The target is a bacterial DUF3764 domain-containing protein.

Target sequence: MRLLMNAELSKTYADWKKVYDGHKWARDEANMKEILVGWCEEDQRIHVCFEVESMEVMEKFMEKHAEVIASSGHKQETTVVKILSDS

Starting antibody Fv, numbered sequentially along each chain: VH: QVQLVESGGGVVRPGRSLRLSCAASGFDMVFYTFNWVRQAPGKGLEWVAYISQSSKTKYYRDSVKGRFTISRDDSKNTLYLQMNSLRTEDTAVYYCARAFALWLPRGTGYQLLSVWGLGTTVTVSS VL: DIVMTQSPLSLSVTPGEPASISCRSSQSLVNSLGYNYLDWYLQKPGHSPQLLIYLGSKRYSGVPDRFSGSGSGTEYTLKISRVEAEDVGVYYCMQQYEYPLTFGQGTKLEIK

In silico complex, binder last:
């Protein structure tokens, strides 16, 4: 299933992206395949799309890695996660 | 470990108020939506109220609208249910439930209600 | 309000035998992408509810694979391939298609 996440940042996109890129090992461990990642100037939000086995994978990832995610500048109360079609 | 613990239940007369608390531990509340679900003695489960991550969206079952208020204080990692004008039919065990929420087409979105509290008992009797 | 109707309301099963619980909704729970807004919960005696199945058919983490959910639209089934003593309790379906969220009446599972 494809999950599209978007959220506000409390830091710059460059600062967030450095933490995000350094955390690839955790996404690999969870079998979260990155489809796209970017910053949207129009809505001032990050947009990240993952291929995952289930929504539970994302739930457990957010739970396990909450401290790293918070340190990235990801404003977690603003998070929106949508299910996309497979193609 | 990840846990929810309710408190604030008790025995009260009709027309009185109670405030239930649900203390979260082992996770940060800001990621999650929350629901209250109750169970009258010997009866099934009944959904009571919902609150979104931002607290901007709240829903209530019709029988509690105007009497109950769901709220959250993420800095204290605590969910609340303020229950005013209590009635005998409000007698139940009250559970809080954490959900990982997703947007899906149609209405509610979808909530993965994966973590439930231990329950607190509210008895409303003369 | 969407009415959820469970059948049977009580079930007595010999250990090792299969069990099946039905849940019917008063309207369709399927969205335009084909997702079923239907969960299954178990409440063991003296305990709070626990999630078993979500989105009609997905097992939550730690749920034994003897539990399976199936169905679509207005009809859903929870199956236990081989009942164990720890499976005793009350099973609830719940719809999330619209507010208010609503549960079935519950199905009590007992060991014969």
């Amino acid at each position: 299933m494809r999950l599209l996440m978007n959220a506000e940042l409390s830091k710059t996109y460059a600062d967030w992206k450095k933490v995000y890129d350094g955390h690839k090992w955790a996404r690999d461990e969870a079998n979260m395949k990155e489809i796209l990642v970017g910053w949207c100037e129009e809505d001032q939000r990050i947009h990240v799309c993952f291929e995952v086995e289930s929504m539970e994978v994302m739930e457990k990832f957010m739970e396990k890695h909450a401290e790293v995610i918070a340190s990235s500048g990801h404003k977690q109360e603003t998070t929106v996660v949508k299910i996309l079609s497979d193609s | 470990q990840v846990q929810l613990v309710e408190s604030g239940g008790g025995v009260v007369r009709p027309g009185r108020s109670l405030r239930l608390s649900c203390a979260a531990s082992g996770f940060d509340m800001v990621f999650y939506t929350f629901n209250w679900v109750r169970q009258a003695p010997g009866k099934g489960l009944e959904w009571v109220a919902y609150i979104s991550q931002s607290s901007k969206t709240k829903y209530y079952r019709d029988s509690v609208k105007g009497r109950f208020t769901i709220s959250r204080d993420d800095s204290k990692n605590t969910l609340y249910l303020q229950m005013n004008s209590l009635r005998t039919e409000d007698t139940a065990v009250y559970y809080c439930a954490r959900a990982f929420a997703l947007w899906l087409p149609r209405g509610t979105g979808y909530q993965l209600l994966s973590v439930w509290g231990l329950g607190t008992t509210v008895t409303v009797s003369s | 309000d969407i009415v959820m109707t469970q059948s049977p309301l009580s079930l007595s099963v010999t250990p090792g035998e299969p069990a099946s619980i039905s849940c019917r909704s008063s309207q369709s729970l399927v969205n335009s992408l084909g997702y079923n807004y239907l969960d299954w919960y178990l409440q063991k005696p003296g305990h709070s509810p626990q999630l078993l199945i979500y989105l009609g058919s997905k097992r939550y983490s730690g749920v034994p694979d003897r539990f399976s959910g199936s169905g679509s639209g207005t009809e859903y089934t929870l199956k236990i391939s081989r009942v164990e003593a720890e499976d005793v309790g009350v099973y609830y379906c719940m719809q999330q298609y619209e507010y208010p969220l609503t549960f079935g009446q519950g199905t009590k599972l007992e060991i014969k």

Nothing here has been assayed, and every structure and effect on binding is a model's prediction.

## Step 1: H:Trp103 to Tyr

H:Trp103 sits in CDR-H3 (H: and L: mark the binder's heavy and light chains; target residues have no prefix). Its backbone hydrogen-bonds to that of Val81 on a target strand, and its side chain rests against Lys82. With Tyr here, the binder's predicted hold on the target tightens, and the variant becomes the incumbent.

The backbone bond persists, and the new ring lies against Val80. A smaller aromatic may fit more easily alongside the strand.

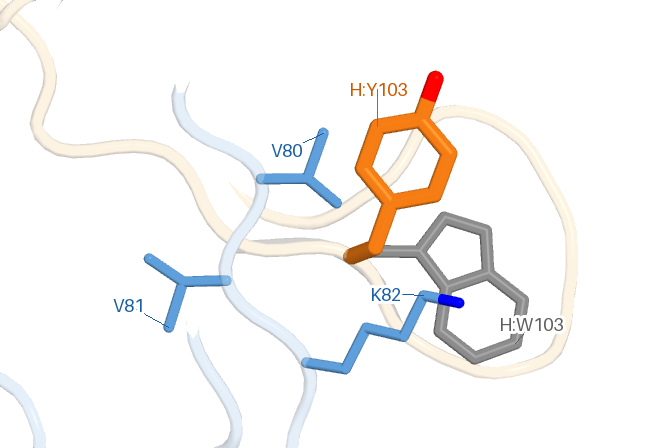
H:Trp103 to Tyr beside Val80, Val81 and Lys82, with the old side chain gray, the new one orange and target residues blue. Here and below, any dashes link polar atoms that lie close in one sampled model; the text counts only contacts that most of the models share.

## Step 2: H:Phe31 to Lys

H:Phe31, in CDR-H1, leans on Met62 in a target helix. The Lys variant's affinity is estimated to be far lower than the incumbent's.

Lys still touches Met62, hydrogen-bonds to its backbone, and both touches and bonds to Gln76. Elsewhere, H:Phe100 meets Met62 and H:Tyr103 leaves Val80. The new bonds probably cannot repay the cost of putting a charge where a ring covered a hydrophobic side chain.

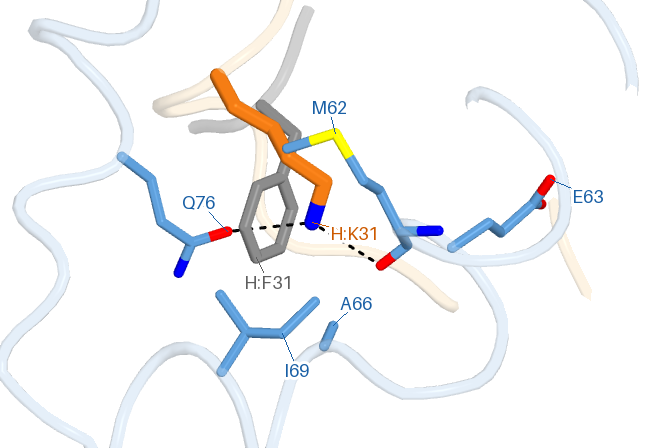
H:Phe31 to Lys, with Met62, Ala66, Ile69 and Gln76.

## Step 3: L:Tyr60 to Asp

L:Tyr60, in CDR-L2, lies against Glu56 and hydrogen-bonds to Glu59 and Lys60. It would seem that Asp leaves predicted affinity far lower.

The model cannot place this variant on the target reliably, so its contacts are unknown. Losing the ring and bringing a negative charge toward the glutamates are both plausible penalties.

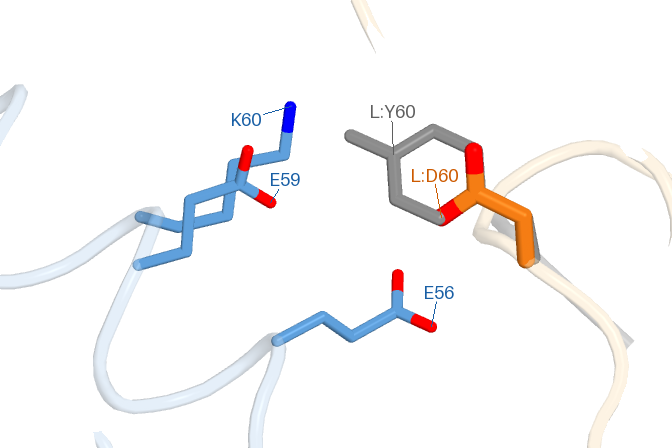
L:Tyr60 to Asp, overlaid on the incumbent's pose beside Glu56, Glu59 and Lys60.

## Step 4: L:Tyr60 to Phe

This mutation keeps the ring that covers Glu56 but removes the hydroxyl available to Glu59 and Lys60. Modelled against the target, the variant shows a large loss in affinity.

Again no dependable binding arrangement emerges. Since only the hydroxyl differs, its hydrogen bonds are likely central to what Tyr contributes.

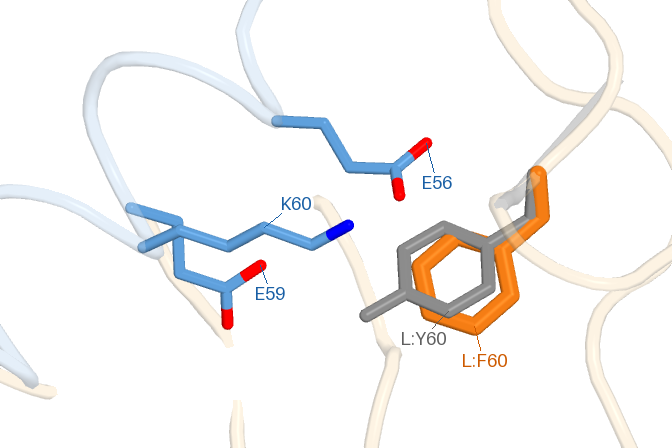
L:Tyr60 to Phe, with Glu56, Glu59 and Lys60.

## Step 5: H:Leu102 to Phe

H:Leu102, in CDR-H3, occupies a hydrophobic patch formed by Met55, Val81 and Ile83. With Phe, the computed hold on the target is essentially unchanged, and Leu stays.

The ring keeps those partners and reaches Leu3 and Met58, while H:Phe100 picks up Met62 and L:Leu55 picks up Met55. The patch evidently has room, but Leu may already supply most of the benefit of covering it.

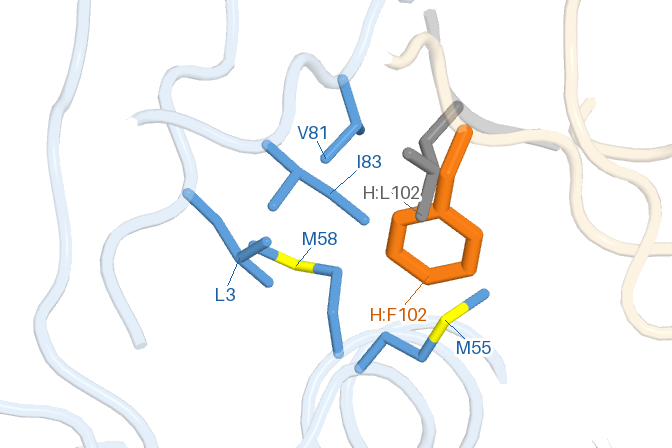
H:Leu102 to Phe among Leu3, Met55, Met58, Val81 and Ile83.

## Step 6: H:Phe100 to Asn

H:Phe100, in CDR-H3, presses against the helix at Met55, Met58 and Glu59. The Asn variant's affinity is estimated to fall far below the incumbent's.

Its position on the target is uncertain. A short polar amide is presumably a poor substitute for a broad nonpolar ring against methionines.

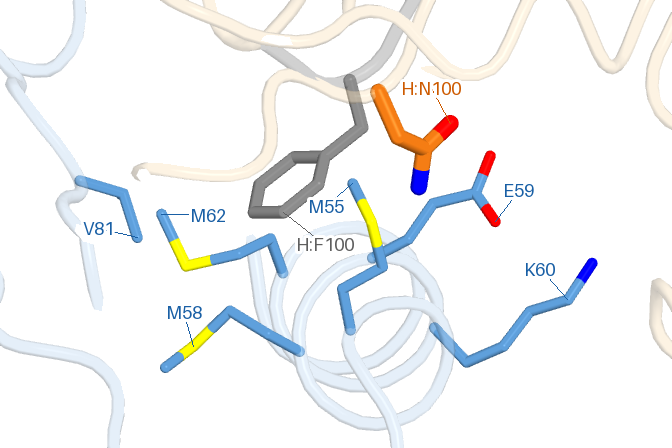
H:Phe100 to Asn, superimposed on the incumbent's pose near Met55, Met58, Glu59 and Met62.

## Step 7: H:Ser54 to Tyr

H:Ser54, in CDR-H2, only grazes Glu77. The prediction suggests that Tyr leaves affinity much lower.

No trustworthy complex is obtained. The site may lack room for a large ring, though there are no contacts to confirm this.

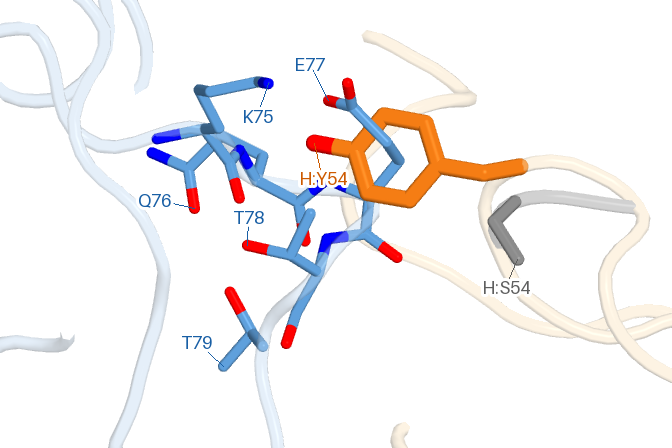
H:Ser54 to Tyr, placed on the incumbent's pose beside the stretch from Lys75 to Thr79.

## Step 8: L:Tyr35 to Phe

L:Tyr35, in CDR-L1, rests on Ile83 of the target strand. For the Phe variant, the computed result is a loss in affinity.

Phe still rests on Ile83, so the contacts do not explain the preference for the hydroxyl.

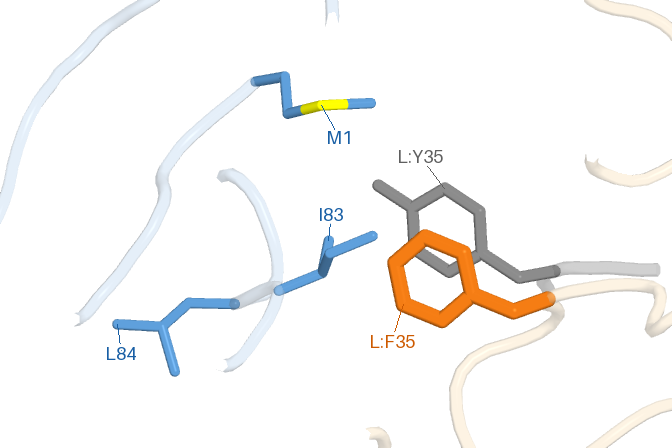
L:Tyr35 to Phe, with Met1, Ile83 and Leu84.

## Step 9: H:Tyr32 to Asn

H:Tyr32, in CDR-H1, makes only glancing contact with Glu59, Met62 and Glu63. With Asn, the binder's predicted hold loosens sharply.

The model settles on no convincing placement. Tyr may brace the neighboring loops or reach the helix where Asn cannot; either way, light contact does not make a residue dispensable.

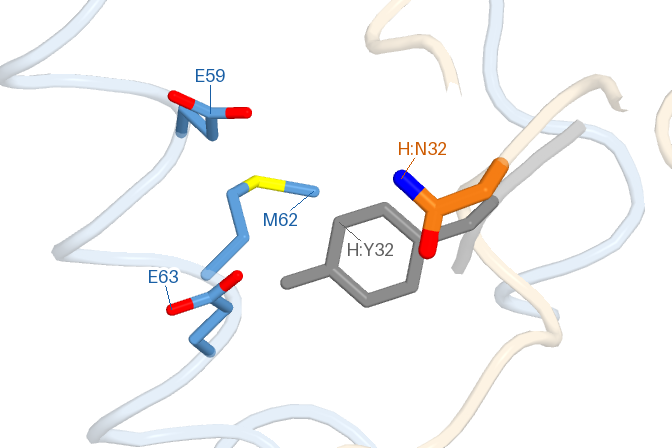
H:Tyr32 to Asn, with Glu59, Met62 and Glu63.

## Step 10: H:Leu112 to His

H:Leu112, in CDR-H3, nestles against Met55, Glu56 and Glu59. Estimated affinity for the His variant is far below that of the incumbent.

The complex is too uncertain to yield contacts. A flat, polar imidazole probably covers Met55 less well than an aliphatic side chain does.

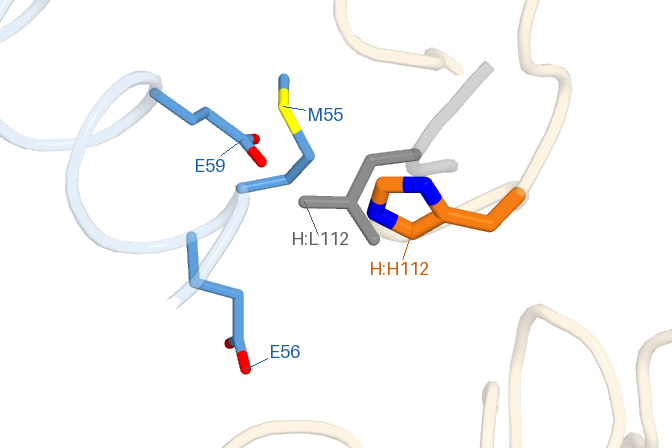
H:Leu112 to His, with Met55, Glu56 and Glu59.

## Step 11: L:Tyr60 to His

His offers both a ring and hydrogen-bonding atoms where L:Tyr60 meets Glu56, Glu59 and Lys60. It would seem to leave modelled affinity far lower.

As with Asp and Phe, the binding geometry is unresolved. Together these variants suggest that the site needs a ring with a polar tip at the full reach of Tyr.

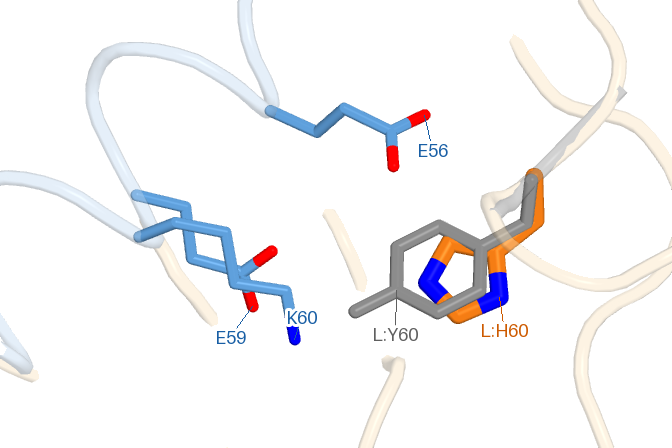
L:Tyr60 to His, overlaid on the incumbent's pose beside Glu56, Glu59 and Lys60.

## Step 12: H:Asp28 to Ser

H:Asp28, in CDR-H1, just brushes Ala66. Modelled against the target, the Ser variant shows a gain in affinity, and H:Ser28 joins H:Tyr103 in the incumbent.

Ser brushes Ala66 just as lightly, so direct contacts offer no explanation. Removing a negative charge may ease repulsion from a helix that carries Glu59 and Glu63.

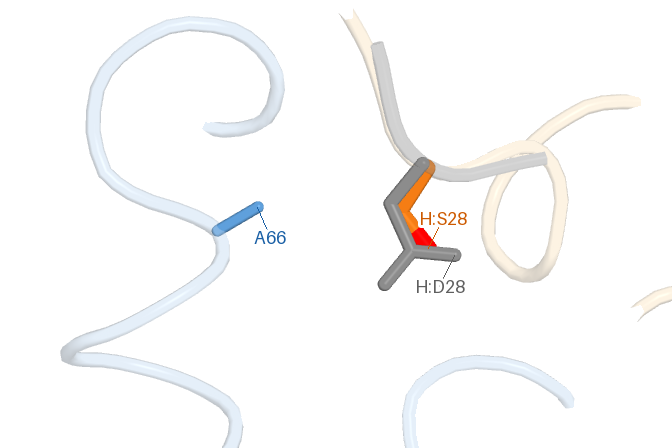
H:Asp28 to Ser beside Ala66.

## Step 13: H:Tyr103 to Phe

In the incumbent, H:Tyr103 touches both Val80 and Lys82 and pairs its backbone with Val81. With Phe, the expected hold on the target is about the same, so Tyr is retained.

Phe keeps Val80 and the backbone bond but gives up Lys82. In contrast to L:Tyr60, this position appears to gain little from its hydroxyl.

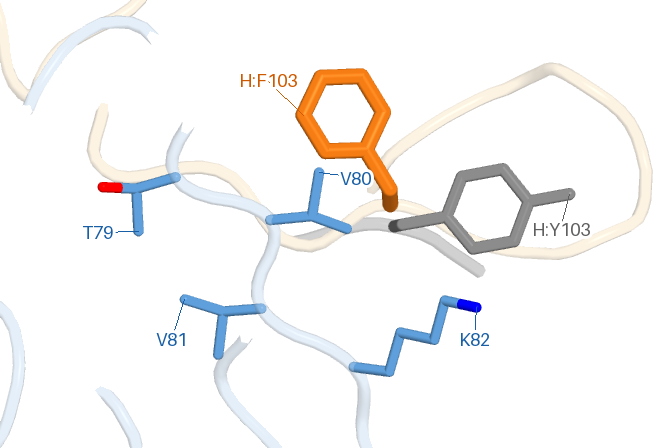
H:Tyr103 to Phe along Thr79, Val80, Val81 and Lys82.

## Step 14: L:Tyr54 to His

The framework residue L:Tyr54 lies against Met55 and hydrogen-bonds to Glu56. The His variant's affinity is estimated to be lower than the incumbent's.

His keeps Met55 but loses the bond to Glu56, perhaps because it is too short. L:Leu55 comes against Met55 and L:Ser61 gains a bond to Glu56, apparently without making up the difference.

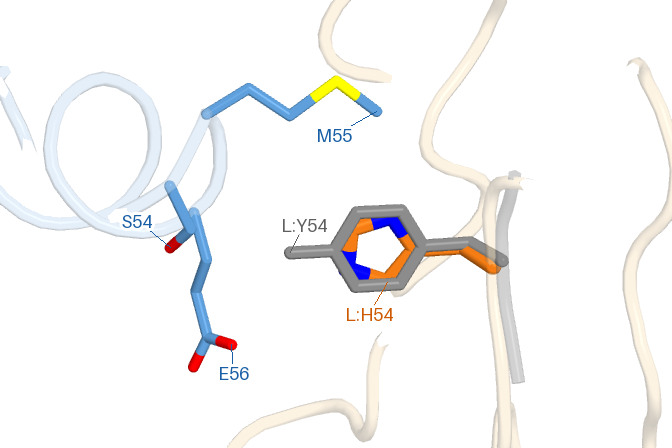
L:Tyr54 to His, with the target's Ser54, Met55 and Glu56.

## Step 15: H:Ser114 to Arg

H:Ser114, near the end of CDR-H3, hydrogen-bonds to Glu59. Arg appears to leave predicted affinity much lower.

Despite the acidic surface nearby, Arg finds no lasting partner on the target. H:Tyr32, which in this incumbent bonds to the backbone of Glu59 and Glu63, now merely rests on Glu59, and a bond to Glu56 passes from L:Tyr54 to L:Ser61. The long side chain probably disturbs a site suited to a small one.

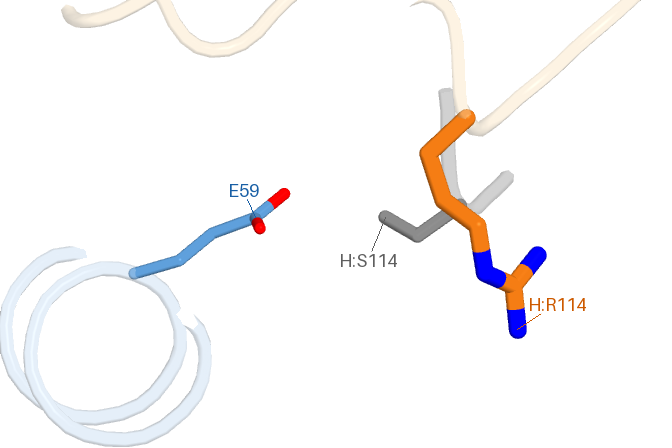
H:Ser114 to Arg, with Glu59.

## Step 16: H:Gly109 to Leu

H:Gly109, in CDR-H3, has no persistent contact with the target. For the Leu variant, the computed result is a large gain in affinity. It becomes the incumbent, keeping H:Ser28 and H:Tyr103.

Leu makes no persistent contact either, but H:Tyr103 extends its backbone pairing to Ile83 and H:Val30 meets Glu77. The effect is likely indirect: replacing flexible Gly may steady the loop in a shape that matches the strand.

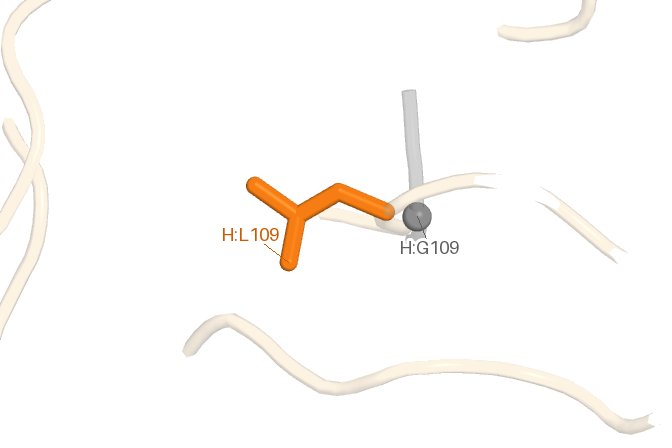
H:Gly109 to Leu, with no target residue near enough to draw.

## Step 17: H:Leu112 to Arg

In the current incumbent, H:Leu112 sits against Met55. With Arg, the modelled hold on the target loosens greatly.

Arg leaves Met55, lies along Glu56 and forms salt bridges with Glu56 and Glu59. Contacts shift along the helix, where H:Tyr32 loses its bonds to the target backbone and H:Phe27 replaces H:Val2 against Glu63. Read alongside the His variant, this suggests that nonpolar cover for Met55 matters more here than charge pairing.

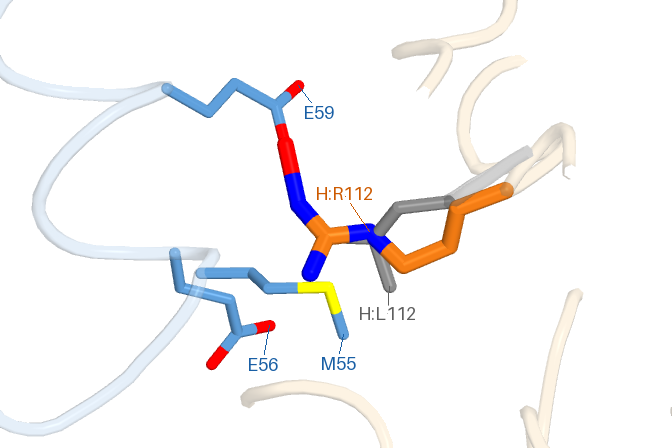
H:Leu112 to Arg, with Met55, Glu56 and Glu59.

## Step 18: H:Phe27 to Tyr

H:Phe27, in CDR-H1, scarcely reaches Glu63. It would seem that Tyr leaves predicted affinity about where it was, and Phe stays.

Tyr lies more fully against Glu63, but this probably peripheral contact seems to add little.

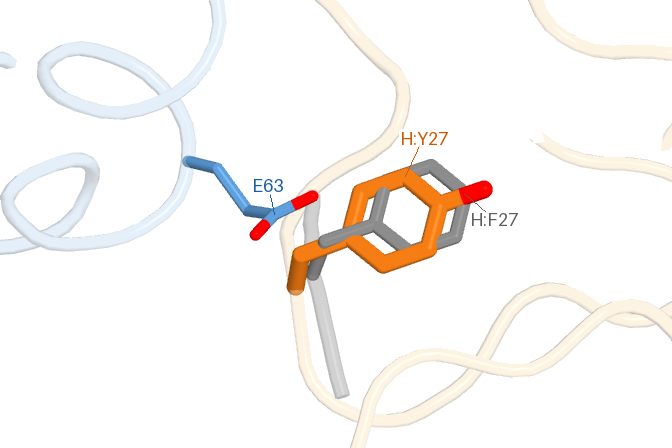
H:Phe27 to Tyr beside Glu63.

## The resulting design

The best design overall combines H:Trp103 to Tyr, H:Asp28 to Ser and H:Gly109 to Leu, and its predicted affinity is far above that of the start.

Final sequence: VH: QVQLVESGGGVVRPGRSLRLSCAASGFSMVFYTFNWVRQAPGKGLEWVAYISQSSKTKYYRDSVKGRFTISRDDSKNTLYLQMNSLRTEDTAVYYCARAFALYLPRGTLYQLLSVWGLGTTVTVSS VL: DIVMTQSPLSLSVTPGEPASISCRSSQSLVNSLGYNYLDWYLQKPGHSPQLLIYLGSKRYSGVPDRFSGSGSGTEYTLKISRVEAEDVGVYYCMQQYEYPLTFGQGTKLEIK

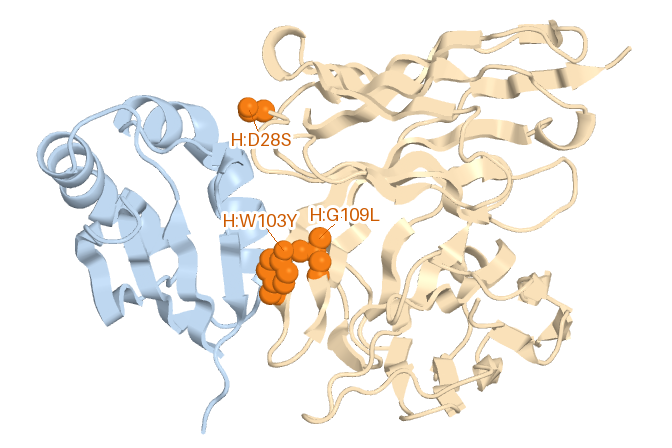
The whole final complex, with the target pale blue, the binder pale orange and side chains that differ from the start as orange spheres.

## What the target wants

The predictions favor nonpolar side chains over the patch formed by Met55, Met58, Met62, Val81 and Ile83. That means Phe at H:31 and H:100, Leu at H:112, and Leu or Phe at H:102. Along the strand, they favor backbone pairing with Val81 and Ile83 from H:103, where Tyr outperforms Trp and Phe does about as well as Tyr. Leu is strongly preferred to Gly at H:109, possibly because it supports that pairing.

The helix's acidic residues, Glu56, Glu59 and Glu63, appear to call for precisely placed hydrogen bonds. The models favor Tyr at L:60, H:32 and L:54, and the small Ser at H:114. H:Arg98 forms salt bridges with Glu59 and Glu63, although no mutation tests its worth. At the margins, Ser is preferred to Asp at H:28, and Tyr to Phe at L:35.

The predictions argue against bulk at H:54 and H:114, acidic residues near the helix, and shortening the tyrosines that face it. They also disfavor trading hydrophobic cover for polar or charged side chains, even when the trade brings new hydrogen bonds or salt bridges.